The starting design was an 81-residue, four-helix minibinder set against pantothenate synthetase from Flavobacteriales. All structures were computed, and every outcome came from comparing predicted interfaces rather than from measurement.

Target sequence: MKLQKYKKKIDKTKNTVALPRIRYKMKVVETISNLNTELLKHSNKSIGFVPTMGSLHDGHLSLINYAQLKSEIVIVSIFVNPTQFNDPNDFKNYPSNHKNDLDKLSNEKVDIVFIPKSVNEIYASEKPLKIRLDGIDKVMEGKHRKGHFDGVIRVVSLLFSIVRPQFAFFGEKDYQQLLIIKSIAKEHFKSIEVIGCPTKRDKNGLALSSRNLLLNEDDQKKAINLIKILKHCKSLFNNYDNTKLEKDFFEKLKDFSIPEYFEIREISCLKRVEDKTTKQRAFIAAKIGNIRLIDNIELN

Starting binder: MSEESRRVIKRLGRLIIEGRYLEALEVLLAFARRRGSDELAALVAEDDWSDMTEEDRRELKDLMREVFRIVREEERRRAAS

Here is the predicted structure of the unmutated complex.
Amino acid sequence: MKLQKYKKKIDKTKNTVALPRIRYKMKVVETISNLNTELLKHSNKSIGFVPTMGSLHDGHLSLINYAQLKSEIVIVSIFVNPTQFNDPNDFKNYPSNHKNDLDKLSNEKVDIVFIPKSVNEIYASEKPLKIRLDGIDKVMEGKHRKGHFDGVIRVVSLLFSIVRPQFAFFGEKDYQQLLIIKSIAKEHFKSIEVIGCPTKRDKNGLALSSRNLLLNEDDQKKAINLIKILKHCKSLFNNYDNTKLEKDFFEKLKDFSIPEYFEIREISCLKRVEDKTTKQRAFIAAKIGNIRLIDNIELN
Amino acid sequence: MSEESRRVIKRLGRLIIEGRYLEALEVLLAFARRRGSDELAALVAEDDWSDMTEEDRRELKDLMREVFRIVREEERRRAAS
């Protein structure tokens, strides 16, 4: 009811703008050539880019909404990148529903959707890039998912070169990946600002992920303990050494999961520190049922 | 774009991601009033702060986009003069 007043004001403002106004319709393109045609129509406008692997959820939609505030034109890509999967069963079972995804994107008034027609559409013109990562790719996910970040670097570098956005938006649920993507931009795409966005969570605090669809009801109940473990660690952060917290909370994860790691690291280079004033995050990776889940939060 | 506008966009983006729509509305209205533009003042209004429906949230997103469309246009005009 109270927003009806703003609806009237929006309509009044639109009515004061002279016609003919061409209302853009969401454009779906499957080739780089067709994407370039659409990009040329907007050469004077800032472009916000939200790369996804599809199976869209409210986390993706919230990134898109933020992109719409910061950018004049928003481009979303949907591409399940085979090179970033270290487990063939994960790739094989990755959720996909392009029709449902396009309906959600149309409802959010996205300007352009890029759905490459094939893997080769992305990879045919690949040129190797060297990136200085100073070891941020060697810990946590990089240690436990060999080859994963090599695939992420390849696809993000290609998409950045194809789309050439002013802004690119990524969730903080994959914080280590976000740092690697920022390194890609800093070294090779200095005109692109990479924006990390807070993790979207459901009503129980579970970080939203396309893989959550694969959890049964009992495993969903277990999965909400990930954020509880992180918050409990945060509440004790100033009272105990990081090494003790890592050890104790790794053990606590065993009550409901098969943990791979619980680690506390500073936010710039993902190094271990023991001081409590440096900005730090706690990171979890754990299997619940057959599904591997990750999460993290700020400690200070 | 001005530094204030960038800070407000960042604040709003984080609030809508976190589902804090009433706070986002408050931030948006305060920003529009601070700029003192007749066009922005006409676009926004004081309102009763209660529960938001899904339609209300959609309308808030539309309002945010229109506010920053106007702000970007104004700042381009200033930069051109």

On binder helix 1, I9 lay against target L69 and K70, while I17 nestled among target S62, Y66, C197 and P198. Helix 3 met the target's N-terminal region. Helix 4 spanned both areas and formed salt bridges with target E72, E108 and K109.

## Candidate 1

Changing D to M at position 47 and L to R at position 63 ranked far below the start. No reliable pose emerged. Binder L63 had rested against target Y6 and I10, plausibly a poor setting for a charge, although the changes were not separated.

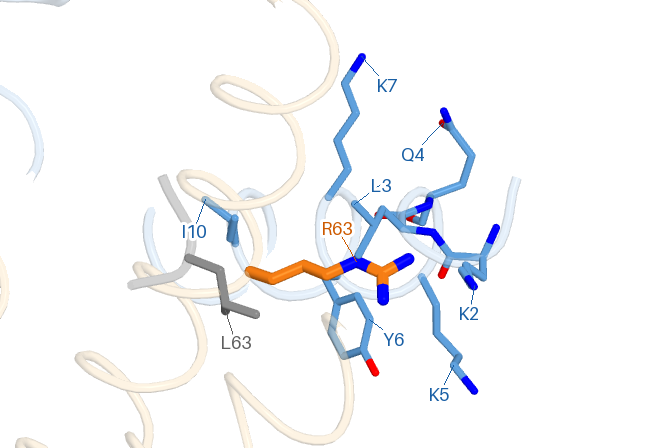
L to R at position 63, overlaid on the starting pose near target Y6 and I10, with the old side chain gray, the new orange and target residues blue. Dashes in these pictures mark polar contacts in a single prediction; some don't hold up in repeat predictions, and the text doesn't count them.

## Candidate 2

L to W at position 12 with I to L at position 17 gave a large predicted loss. The binder could not be placed confidently. Tryptophan may have crowded target L69, which L12 had grazed, or leucine may have fitted the I17 site poorly.

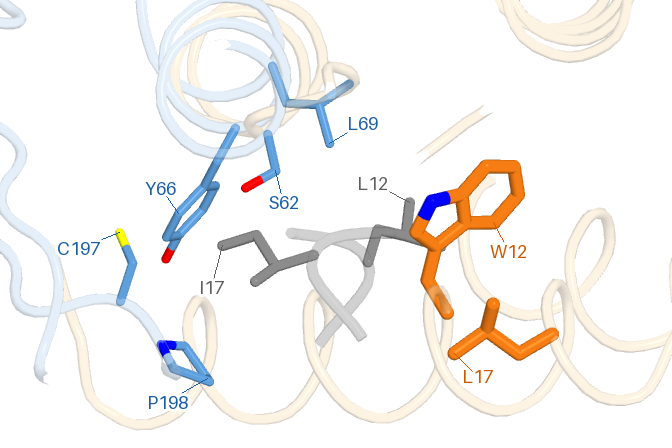
L to W at position 12 and I to L at position 17, overlaid near target Y66, L69 and P198.

## Candidate 3

With K to V at position 61, the binder was predicted to bind far more tightly and became the incumbent. Valine still packed against target N65 but gave up lysine's hydrogen bond to it and salt bridge with target E108. In a shifted pose, binder R57 took over both, and binder R65 no longer sat near the like-charged target K109. A compact, neutral side chain may have allowed better seating.

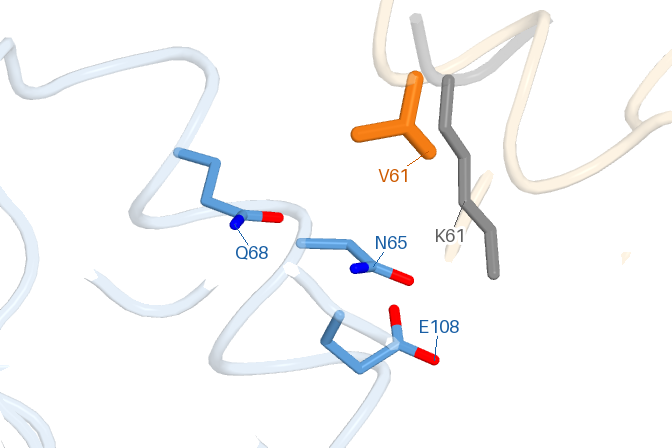
K to V at position 61, beside target N65, Q68 and E108.

## Candidate 4

A to I at position 42 plus F to Y at position 68 ranked far lower. The pose became uncertain. Binder A42 had lacked a stable contact in the incumbent and F68 had only brushed target L69, so the contacts explained little.

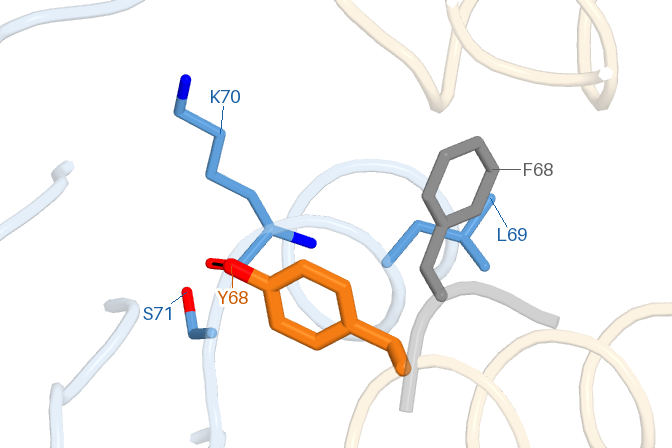
F to Y at position 68, near target L69, K70 and S71.

## Candidate 5

A large predicted loss followed R to Y at position 72. Arginine had hydrogen-bonded to the backbone of target L69 and K70 and leaned on target E72. Tyrosine held no lasting contact and the binder moved, suggesting that arginine's reach and multiple donors had anchored it.

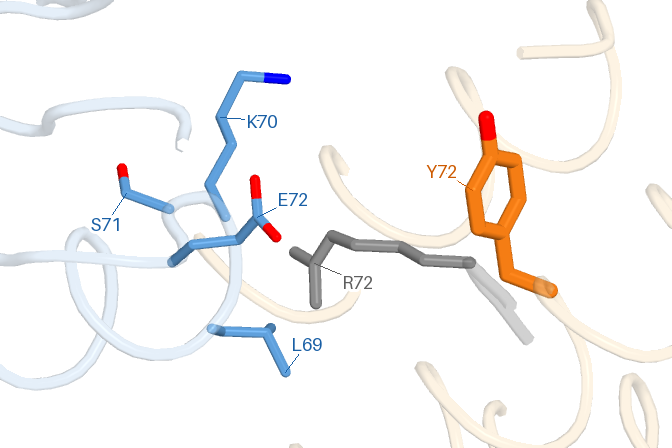
R to Y at position 72, near target L69, K70 and E72.

## Candidate 6

E to D at position 39, D to I at position 51 and R to M at position 76 together ranked far lower. Salt bridges from binder D51 to target K2 and binder R76 to target E72 vanished, as did a faint contact with target K14. The lost charge pairing may have contributed.

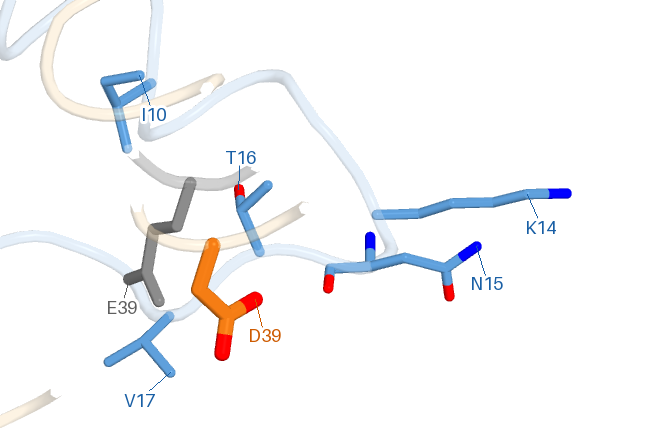
E to D at position 39, near target I10 and K14.

## Candidate 7

After D to W at position 48, the binder was predicted to bind far more weakly. No dependable pose remained. Binder D48 had made a backbone hydrogen bond with target K2, and the bulky ring may have disturbed the loop shape supporting it.

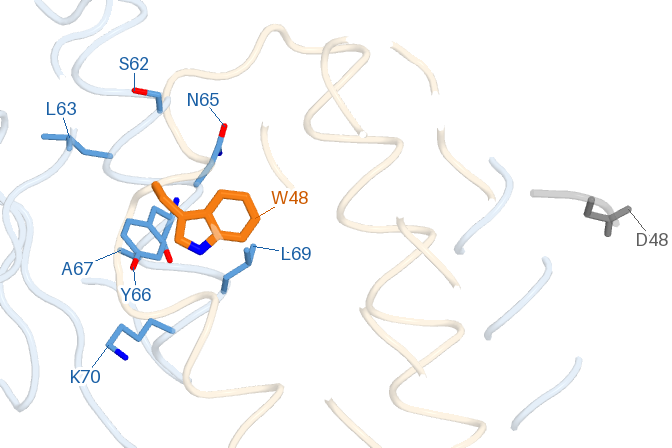
D to W at position 48, overlaid on the incumbent's pose, with target N65, Y66 and L69 drawn.

## Candidate 8

Pairing L to Y at position 43 with V to Q at position 61 produced a large predicted loss. The placement was unresolved. The original residues had touched target Y6 and N65, respectively, and either larger, more polar replacement could have upset that fit.

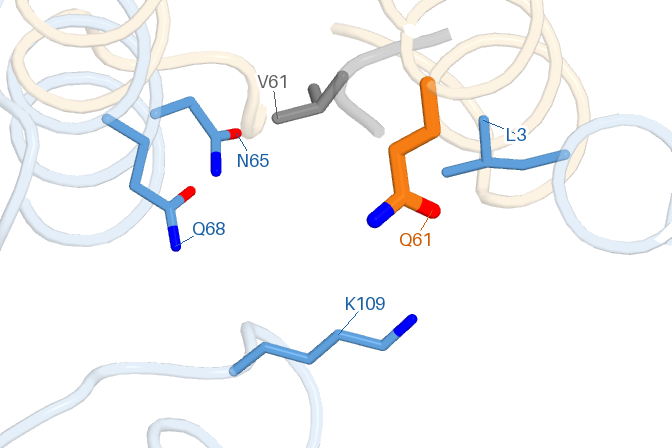
V to Q at position 61, overlaid near target N65 and Q68.

## Candidate 9

E to Q at position 18 and I to V at position 70 left the ranking essentially unchanged and were not kept. Position 18 still only skimmed target K200, and position 70 still had no regular partner, consistent with mild changes outside the main interface.

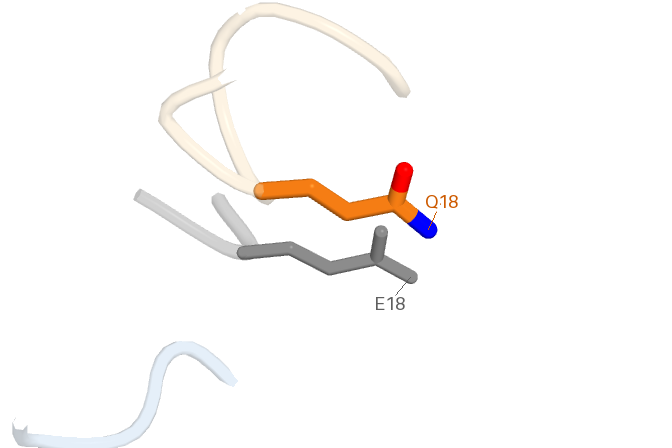
E to Q at position 18, with no target residue close enough to draw.

## Candidate 10

The combination of L to N at position 12, D to L at position 51 and R to N at position 65 ranked far lower. It yielded no trustworthy pose. The replaced residues had supplied packing on target L69 and Q68 and salt bridges to target K2 and D111, so several losses may have added up.

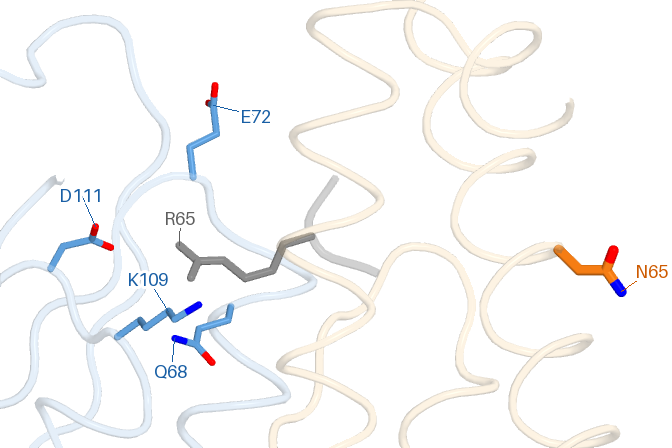
R to N at position 65, overlaid near target Q68 and D111.

## Candidate 11

Predicted binding was far weaker with L to A at position 43 and R to F at position 76. The binder's position was unclear. Alanine probably could not reach target Y6 as leucine had, and phenylalanine could not form arginine's salt bridge with target E72, but neither change was tested alone.

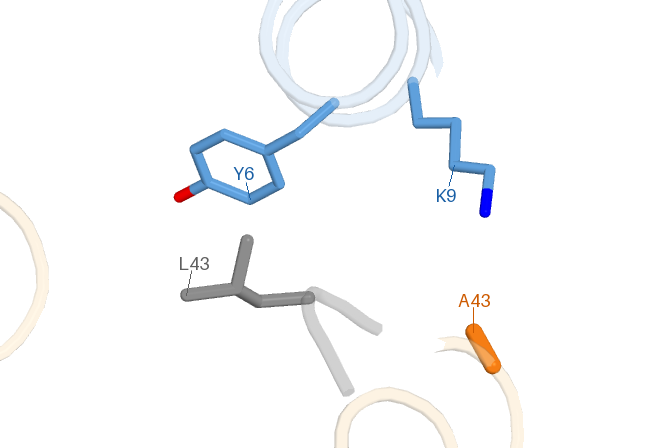
L to A at position 43, overlaid near target Y6 and K9.

## Candidate 12

K to D at position 10 with L to E at position 43 brought a predicted gain, and both were carried forward. Where lysine had scarcely met target Y66, binder D10 packed against it, hydrogen-bonded to it and paired with target K70. Position 43 traded packing on target Y6 for packing and a salt bridge with target K9, while binder L40 and V44 covered Y6 in a shifted pose. Both acids plausibly suited this lysine-rich surface.

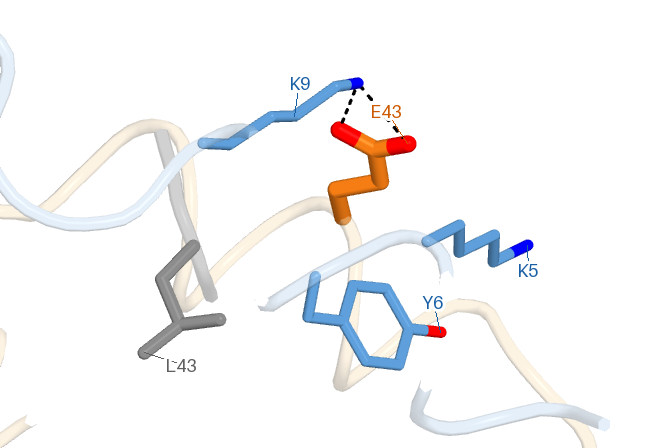
L to E at position 43, with the earlier binder overlaid, near target K5, Y6 and K9.

## Candidate 13

With S to L at position 37, D to W at position 47 and R to Y at position 76, the candidate ranked higher and became the incumbent. Position 47 exchanged a salt bridge to target K5 and a hydrogen bond to target Y6 for broad packing across target K2, L3 and Y6. Binder D56 and E59 also engaged target K2. Neither binder L37 nor Y76 held a contact, and the bridge to target E72 was lost, making W47 the likeliest, though unproven, contributor.

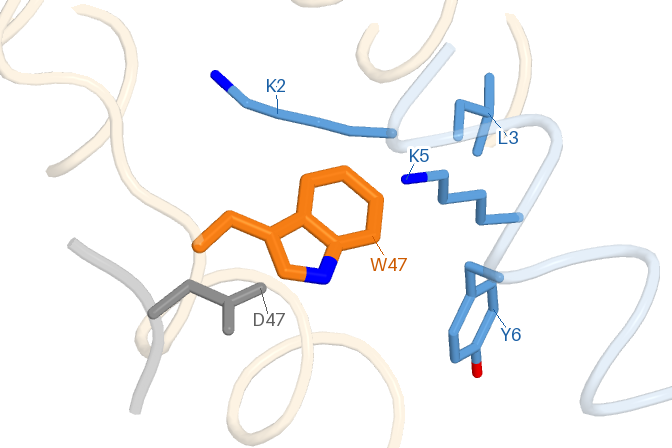
D to W at position 47, beside target K2, L3, K5 and Y6.

## Candidate 14

R to G at position 58, D to L at position 62 and R to V at position 69 caused a large predicted loss. Salt bridges to target E108 and K109 disappeared, along with packing on target N107 and A18. Binder L62 reached target L3, apparently too little compensation, and glycine may also have loosened the helix.

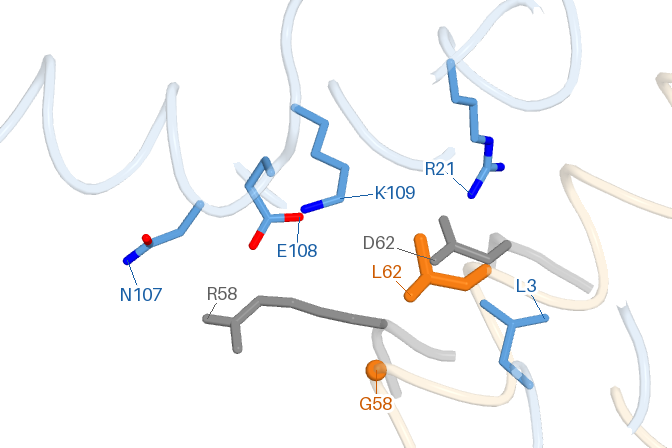
R to G at position 58 and D to L at position 62, near target L3, E108 and K109.

## Candidate 15

I to F at position 9 alongside W to N at position 49 ranked far lower. Binder F9 added target Y66 to its neighbours, position 49 stayed marginal, and binder E59 let go of target K2. The contacts did not clearly account for so large a drop.

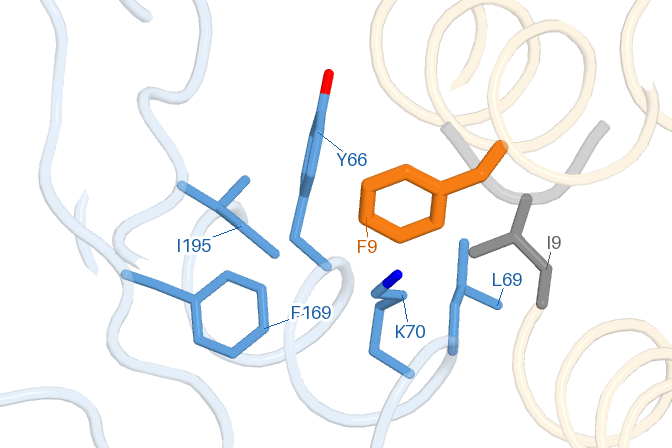
I to F at position 9, near target Y66, L69 and K70.

## Candidate 16

The candidate carrying I to D at position 17 was predicted to bind far more weakly. Aspartate gained a hydrogen bond to target S62 and a salt bridge to target K200 but lost packing on target C197 and P198. As the pose moved, binder D10 lost its polar bonds to target Y66 and K70. The new polar contacts seemingly could not replace isoleucine's nonpolar fit.

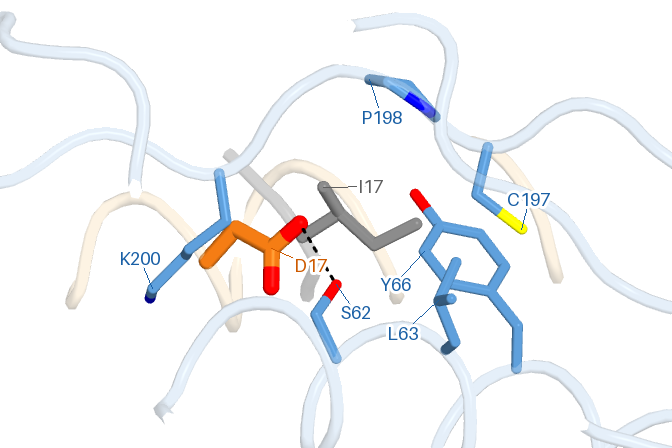
I to D at position 17, near target S62, C197, P198 and K200.

## Candidate 17

R to W at position 65 ranked far lower. No convincing pose was found. Arginine had lain along target Q68, a polar spot that may suit a flexible, charged chain better than a rigid ring.

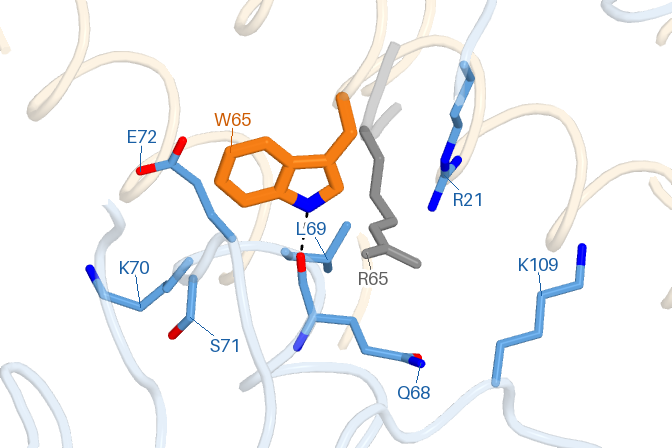
R to W at position 65, near target Q68, E72 and K109.

## The final design

Candidate 13 was best overall and ranked far above the start. It carried the new residues D10, L37, E43, W47, V61 and Y76.

Final binder: MSEESRRVIDRLGRLIIEGRYLEALEVLLAFARRRGLDELAAEVAEWDWSDMTEEDRRELVDLMREVFRIVREEEYRRAAS

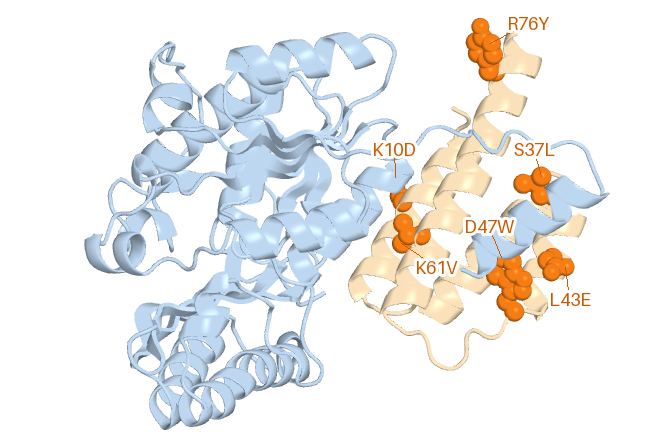
The final complex, with the target pale blue, the binder pale orange and side chains differing from the start as orange spheres.

The predictions favored closely fitted nonpolar contacts: binder I17 against target C197 and P198, I9 and M64 against target L69, and especially a compact V61 against target N65. Grouped changes also supported a broad aromatic at position 47 over target K2, L3 and Y6.

Around these, the favored design placed acids at positions 10, 43, 56 and 62 opposite target K70, K9, K2 and K109, respectively. It kept arginines at 58, 65 and 72 to reach target E108, Q68 and the L69 backbone, whereas the arginine at 76 was dispensable.

Single changes argued against aspartate at 17, lysine at 61, tryptophan at 48 or 65, and tyrosine at 72. Aromatic bulk thus appeared useful only where the target offered a surface to receive it.